# Side-chain preferences of a nanobody designed against a Rav1 domain protein

The target is a eukaryotic RAVE complex protein Rav1 C-terminal domain-containing protein, possibly represented here by a single domain. The site is a largely helical surface that mixes charged and hydrophobic side chains.

Target sequence: MESQRKSVRETLIQSVGFCPKDAIGWLYAARGYYKIKDYHSCVECVAPALRNEKTRREAQHLLAFSLMHTNQTEAAAGAFFKSVSLGNDTDWQPLVELFLEHPKLRLT

Starting nanobody (VHH): QVQLQESGGGLVQAGGSLRLSCTTSGFTFSDYANSWFRQAPGEEREFVGAISSSGRVTDYADSVKGRFTISRDNAKNTFYLQMNSLKTEDTAVYYCAAIRGSRIYEIESGDLDYWGQGTQVTVSS

The predicted pose of the binder on its target:
């Protein structure tokens, strides 16, 4: 049990943490971490993906939701606003929900 | 008292290599990401690269990608910048900086919690 779970975790780390050399690879890593609800690691992985025009739109979307899931509310609101600006049109919905739940929230 | 101290700067010929070290004290090393910035004479301070607190993720400015490598050693509480294939345009004062948490995306100089004093790197032709 322990050895099998460790092996699966190590395989995921190898496919995500050791392979990425470019923005597309880092985007796939961010997706993988997001799927397993490791939102902190997802936030780390989006950085190189945010620099590339081909990956930026999805990387911004993943960043916004990961910040929301880690209770970084102000940063999440800013990230959702940028996400909508990049063409993730449905990300207006979570942005509005954050403002309703946090009336003192401000965009920076 | 938090301290970051760069070392390893100096004069090197174009095409050469140089490794900068940044020894740290006064904080829990594993909680901090590292970023390197540089400032050439008459220019603004510019982002060079960053490594996450976990050490898992690195990010680099386009101008240095493929030539520079950032690493960290938790046992020595030290950040490293390996600079290969150096060009004369890499001549600058290089600064080690640290920021607490998982963020290394969209780092600006105002976001960093702590800075070193800087070390000069001069690349001659």
């Amino acid at each position: 049990m322990e050895s099998q779970r460790k092996s699966v975790r190590e395989t995921l780390i190898q496919s995500v943490g050791f392979c990425p050399k470019d923005a597309i690879g880092w985007l796939y890593a961010a997706r993988g971490y997001y799927k397993i609800k490791d939102y902190h690691s997802c936030v780390e992985c989006v950085a190189p993906a945010l620099r590339n025009e081909k990956t930026r739109r999805e990387a911004q979307h993943l960043l916004a939701f990961s910040l929301m899931h880690t209770n970084q509310t102000e940063a999440a609101a800013g990230a959702f606003f940028k996400s909508v600006s990049l063409g993730n049109d449905t990300d207006w919905q979570p942005l509005v929900e954050l403002f309703l739940e946090h009336p003192k929230l401000r965009l920076t | 008292q938090v301290q970051l101290q760069e070392s390893g700067g100096g004069l090197v010929q174009a095409g050469g290599s140089l490794r900068l070290s940044c020894t740290t004290s006064g904080f829990t090393f594993s909680d901090y990401a590292n970023s390197w910035f540089r400032q050439a004479p008459g220019e603004e301070r510019e982002f060079v690269g960053a490594i996450s607190s976990s050490g898992r993720v690195t990010d680099y400015a386009d101008s240095v990608k493929g030539r520079f490598t950032i690493s960290r050693d938790n046992a020595k509480n030290t950040f490293y910048l390996q600079m290969n294939s150096l060009k004369t345009e890499d001549t600058a004062v290089y600064y080690c900086a640290a920021i607490r948490g998982s963020r290394i995306y969209e780092i600006e100089s105002g976001d960093l919690d702590y800075w070193g004093q800087g070390t000069q790197v001069t690349v001659s032709s």

Numbering is sequential along each chain, and residues are the binder's unless assigned to the target. Initially, CDR2 lies around target E44 and P48, framework F47 rests against target R51, and CDR3 covers target V43 and A47. All structures and effects on binding are computed predictions rather than measurements. Each step makes one or more swaps in the reference, the best design so far, which stays in place unless a variant surpasses it.

## 1. S52T, R56Y and Y105I

In CDR2, S52 rests against target E44, and R56 hydrogen-bonds to target Y33 and S41. In CDR3, Y105 contacts target V43, A47, L50 and L63. The verdict on these swaps is much worse predicted binding. The variant has no reliable pose. Losing both arginine's hydrogen bonds and the ring at 105 may be responsible, but the effects cannot be separated.

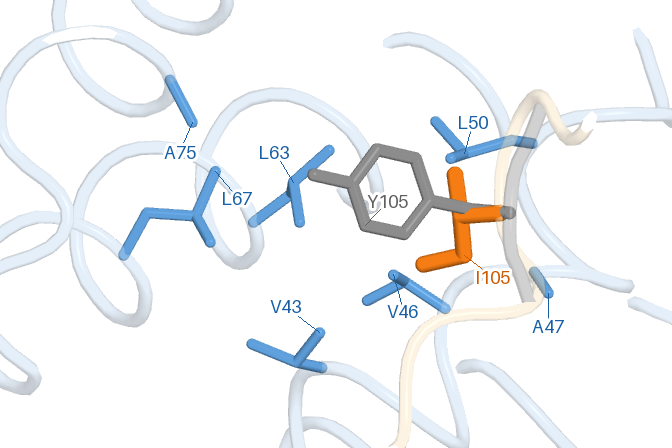
Y105I, overlaid on the earlier pose near target V43, A47, L50 and L63, with the old side chain gray, the new orange and target residues blue. Here and below, any dashes link polar atoms that lie close in one sampled model; the discussion ignores those that don't recur across predictions.

## 2. S102G

S102, in CDR3, only grazes target H40, V43 and E44. The glycine variant is flagged as a probably looser binder than the reference in the prediction. Its placement is uncertain. With so little contact to lose, added loop flexibility is a plausible cause.

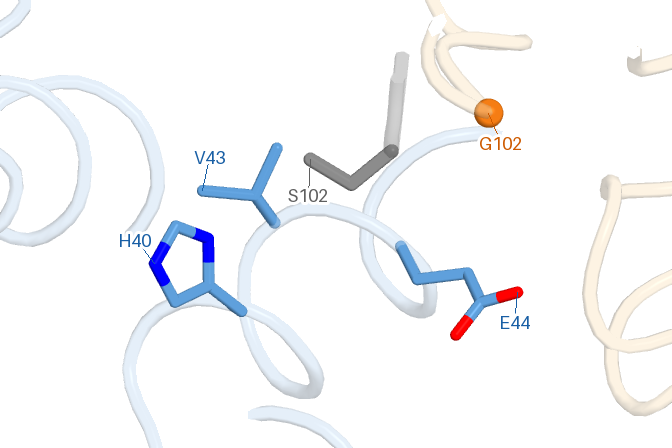
S102G beside target H40, V43 and E44.

## 3. R56I

R56 lies against target Y33 and hydrogen-bonds to it and to target S41. With isoleucine here, the nanobody is predicted to bind more loosely. No dependable pose emerges. Isoleucine's short, nonpolar side chain cannot make those bonds, suggesting that this patch needs reach and polarity.

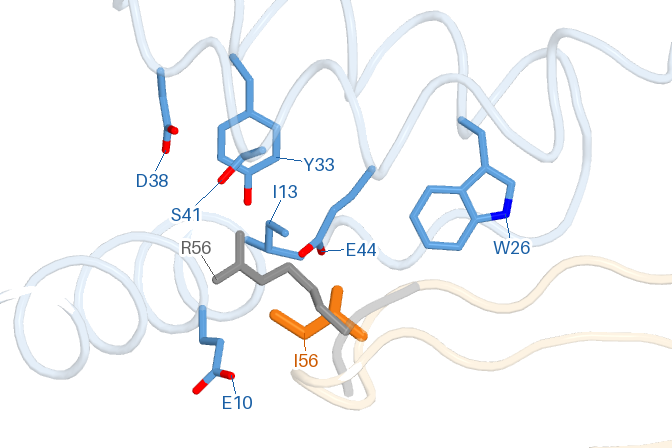
R56I near target Y33, S41 and E44.

## 4. S53H and S54R

Both CDR2 serines sit by target E44, which S53 brushes and S54 engages through a hydrogen bond. Given these swaps, affinity is expected to fall sharply. The new contacts cannot be determined. Although arginine could complement glutamate's charge, two bulky replacements may crowd a close approach.

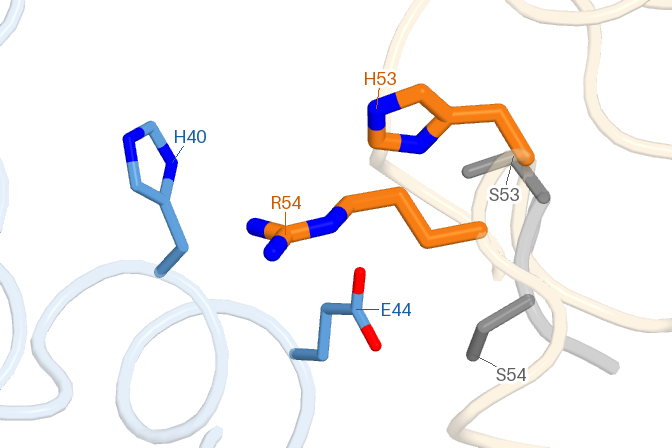
S54R and S53H beside target H40 and E44.

## 5. S52D and D59N

S52 adjoins target E44, while D59, also in CDR2, contacts target A47 and P48 and forms a salt bridge with target R51. The computed verdict is greatly weakened binding. The complex is poorly defined. Either swap could spoil the charge pattern, since one puts an acid beside an acid and the other neutralizes a salt-bridge partner.

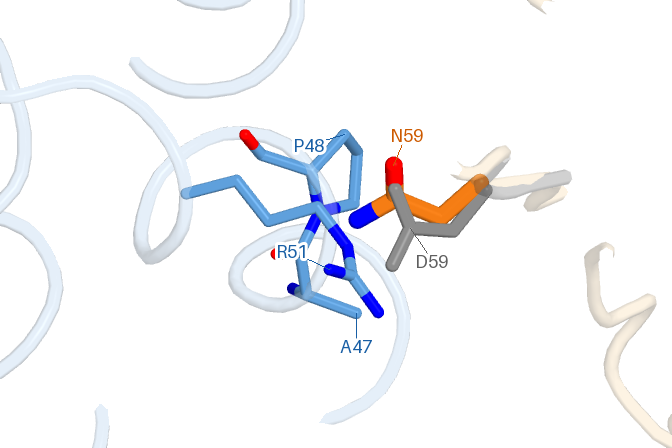
D59N, overlaid on the earlier pose near target A47, P48 and R51.

## 6. S52T, V57L and S102R

V57, in CDR2, nestles among target W26, E44, C45 and P48. S52 meets target E44, and S102 skims the surface nearby. This combination registers as probably far looser in modelled binding. It finds no convincing position. Leucine may overfill valine's niche, though either accompanying swap could contribute.

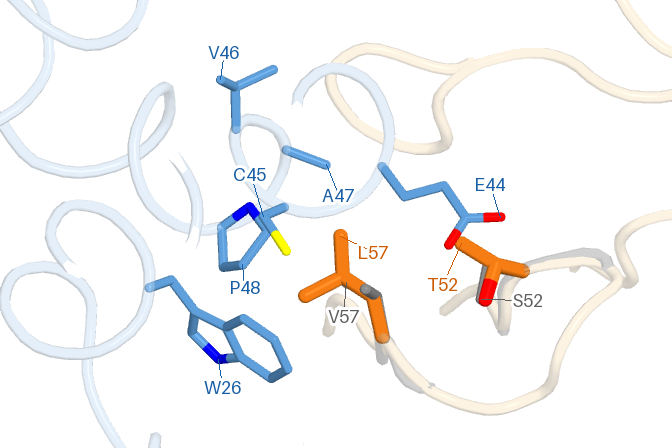
V57L and S52T, overlaid on the earlier pose near target W26, E44, C45 and P48.

## 7. R56I and L112A

R56 bonds to target Y33 and S41, whereas L112, in CDR3, has no persistent target contact. As for the double variant, it is predicted to bind more loosely. Its pose is unresolved. The outcome resembles that of R56I alone, so the missing arginine may suffice to explain it.

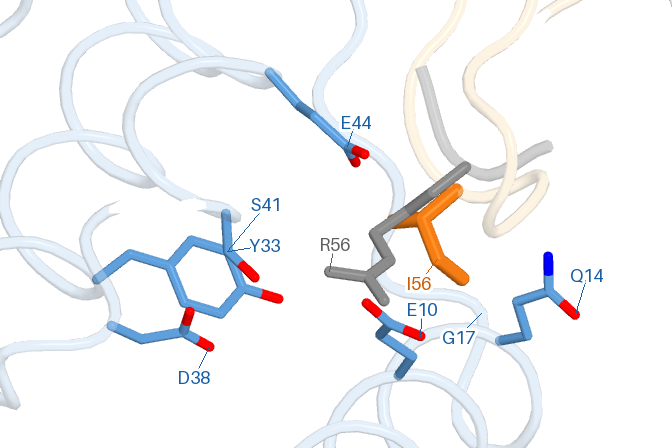
R56I near target E10, Y33, S41 and E44.

## 8. V57I and T58K

V57 fills its niche by target W26 and P48, which neighbouring T58 touches only lightly. With both replaced, predicted affinity drops steeply. No trustworthy contacts can be assigned. As in step 6, a larger residue at 57 may fit badly, but the lysine could also be responsible.

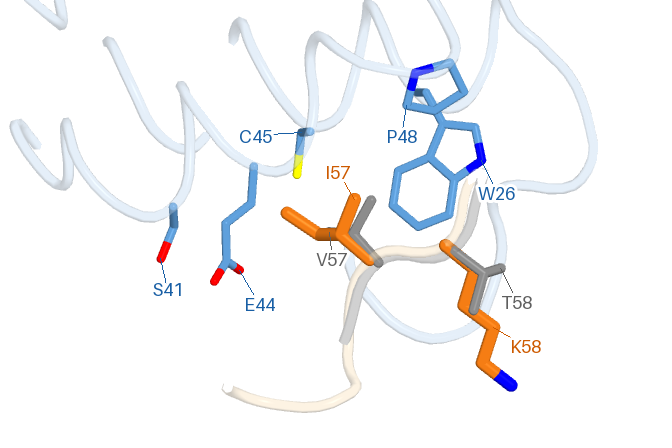
V57I and T58K, overlaid on the earlier pose near target W26, C45 and P48.

## 9. E108W

E108, in CDR3, makes no sustained contact with the target. The verdict on tryptophan is greatly improved predicted binding, and this variant becomes the reference.

W108 lies against target L50 and R51, probably burying the leucine and the aliphatic part of the arginine. Elsewhere, backbone hydrogen bonds link S54 to target E44 and framework Y60 to target R51, and I104 reaches target V43. In exchange, R56 loses its bond to target Y33, D59 its packing against target R51, and Y105 its contact with target A47.

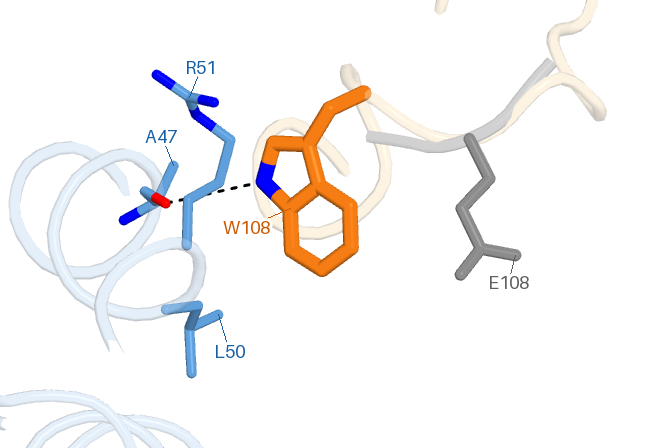
E108W near target A47, L50 and R51, with the old binder overlaid on the new pose.

## 10. S109T and D111N

Neither CDR3 residue consistently touches the target. The pair is flagged as probably tighter in predicted binding, and both swaps are carried forward. T109 and N111 likewise lack steady contacts, although R56 regains its hydrogen bond to target Y33. Local contacts do not explain the gain, which may reflect loop shape or charge.

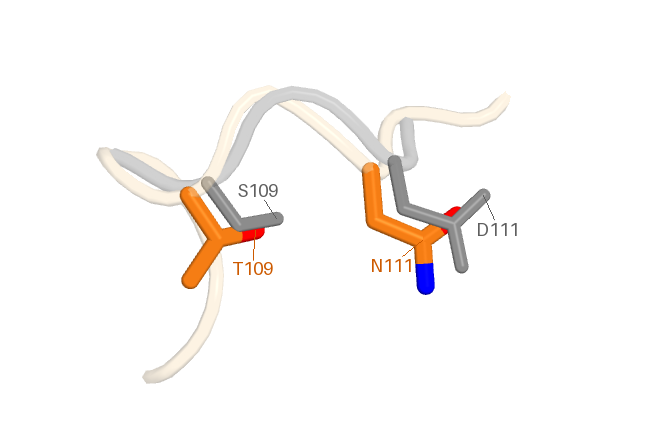
S109T and D111N, with no target residue close enough to be drawn.

## 11. R56I and W108Y

R56 now forms a salt bridge with target E44 alongside its hydrogen bonds, and W108 covers target A47, L50 and R51. With these swaps, the nanobody is expected to bind far more loosely. It cannot be placed reliably. R56I is already unfavourable alone, so tyrosine's share of the loss is unclear.

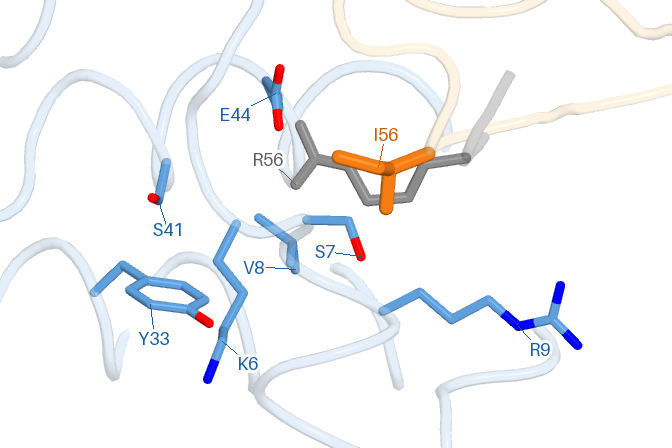
R56I near target R9, Y33, S41 and E44.

## 12. D59T

D59 rests on target P48 and pairs with target R51. When threonine replaces it, affinity is predicted to decrease greatly. No settled pose results. This isolated swap suggests that the negative charge matters, consistent with the variant containing D59N in step 5.

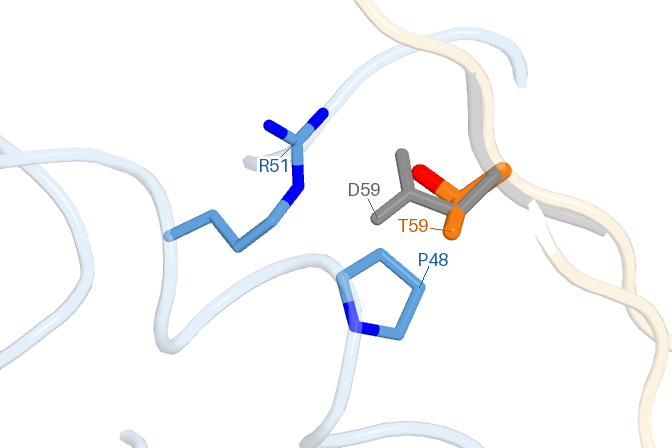
D59T, overlaid on the earlier pose near target P48 and R51.

## 13. T58V, S102V and W108V

T58 brushes target W26 and P48, S102 grazes target V43 and Q72, and W108 contacts target A47, L50 and R51. The computed verdict is improved binding, and all three valines enter the reference.

V108 keeps contact with target L50 and R51, so a large ring appears unnecessary. V58 and V102 only skim target W26 and V43, respectively. Framework K65 gains a hydrogen bond to the backbone of target K21, while S54 loses its backbone bond to target E44 and I104 leaves target V43. The valines may favour a suitable loop shape, but none can be credited individually.

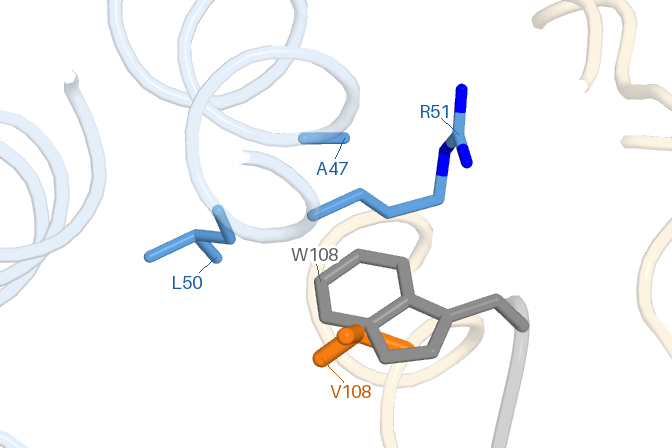
W108V beside target A47, L50 and R51.

## 14. Y105T

Y105 now spans target V43, L63 and L67. Threonine registers as probably much looser than the reference in predicted binding. The bound arrangement is uncertain. Like isoleucine in step 1, threonine is likely too short to cover this hydrophobic patch.

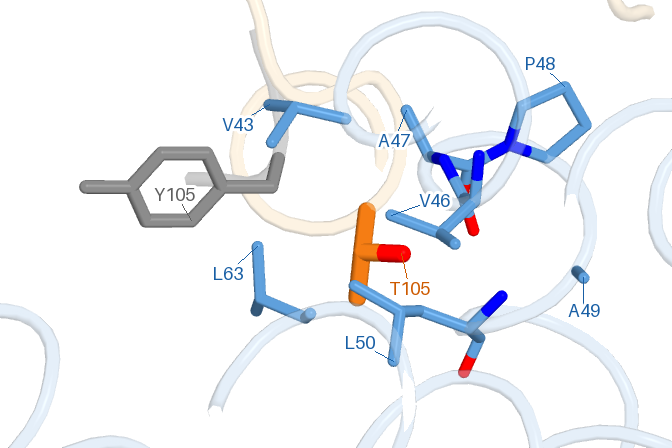
Y105T, overlaid on the earlier pose near target V43, L50 and L63.

## 15. V58T and V108W

These swaps restore earlier residues where V58 grazes target W26 and V108 meets target L50 and R51. The resulting nanobody is predicted to bind more loosely, so the valines stay.

T58 makes a backbone hydrogen bond with target W26, W108 contacts target L50 and R51, and I104 regains target V43. These contacts do not explain the decline. With V102 present, the two valines are favoured as a pair, though their separate contributions remain unknown.

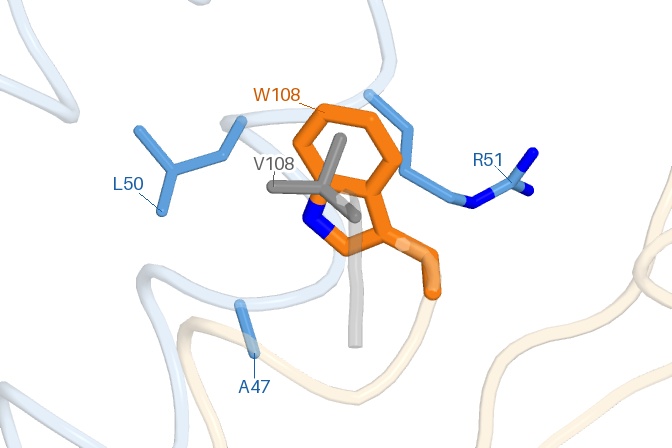
V108W beside target A47, L50 and R51.

## 16. I104H

I104, in CDR3, sits against target A47. With histidine in its place, affinity is expected to fall substantially. No clear pose is obtained. A polar ring probably suits alanine's methyl group less well than an aliphatic side chain does.

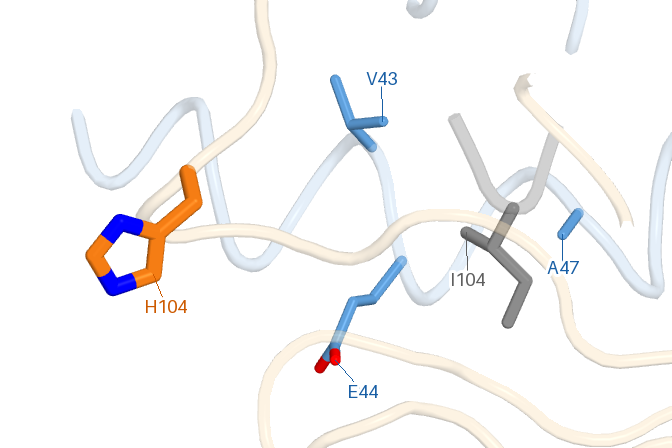
I104H, overlaid on the earlier pose near target V43, E44 and A47.

## The resulting design and the target's preferences

The best design is that of step 13, with far better predicted binding than the start. It carries T58V, S102V, E108V, S109T and D111N.

Final sequence: QVQLQESGGGLVQAGGSLRLSCTTSGFTFSDYANSWFRQAPGEEREFVGAISSSGRVVDYADSVKGRFTISRDNAKNTFYLQMNSLKTEDTAVYYCAAIRGVRIYEIVTGNLDYWGQGTQVTVSS

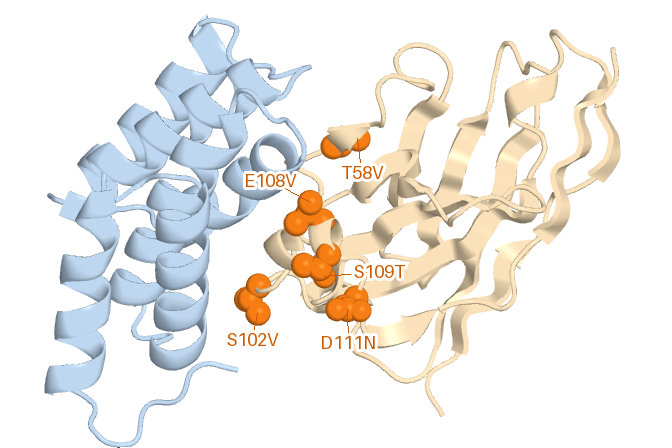
The final complex, with the target pale blue, the binder pale orange and side chains that differ from the start as orange spheres.

In CDR2, the predictions favour polar complementarity around a compact hydrophobic contact. Small serines at 52 and 54 hydrogen-bond to target E44. Arginine at 56 bonds to target Y33 and S41 and forms salt bridges with target E10 and E44, while aspartate at 59 pairs with target R51. Valine at 57 fits between target W26 and P48, and framework F47, Y60 and K65 add supporting contacts.

In CDR3, they favour hydrophobic coverage: an aliphatic residue at 104 against target A47, tyrosine at 105 over target V43, L63 and L67, and a nonpolar residue at 108 against target L50 and R51. V58, V102, T109 and N111 are supported only in combination with other swaps.

The predictions disfavour isoleucine at 56, loss of the acid at 59, glycine at 102, histidine at 104 and a short side chain at 105. Enlarging positions 52 to 54 or 57 also appears unfavourable, although that evidence comes entirely from combined swaps.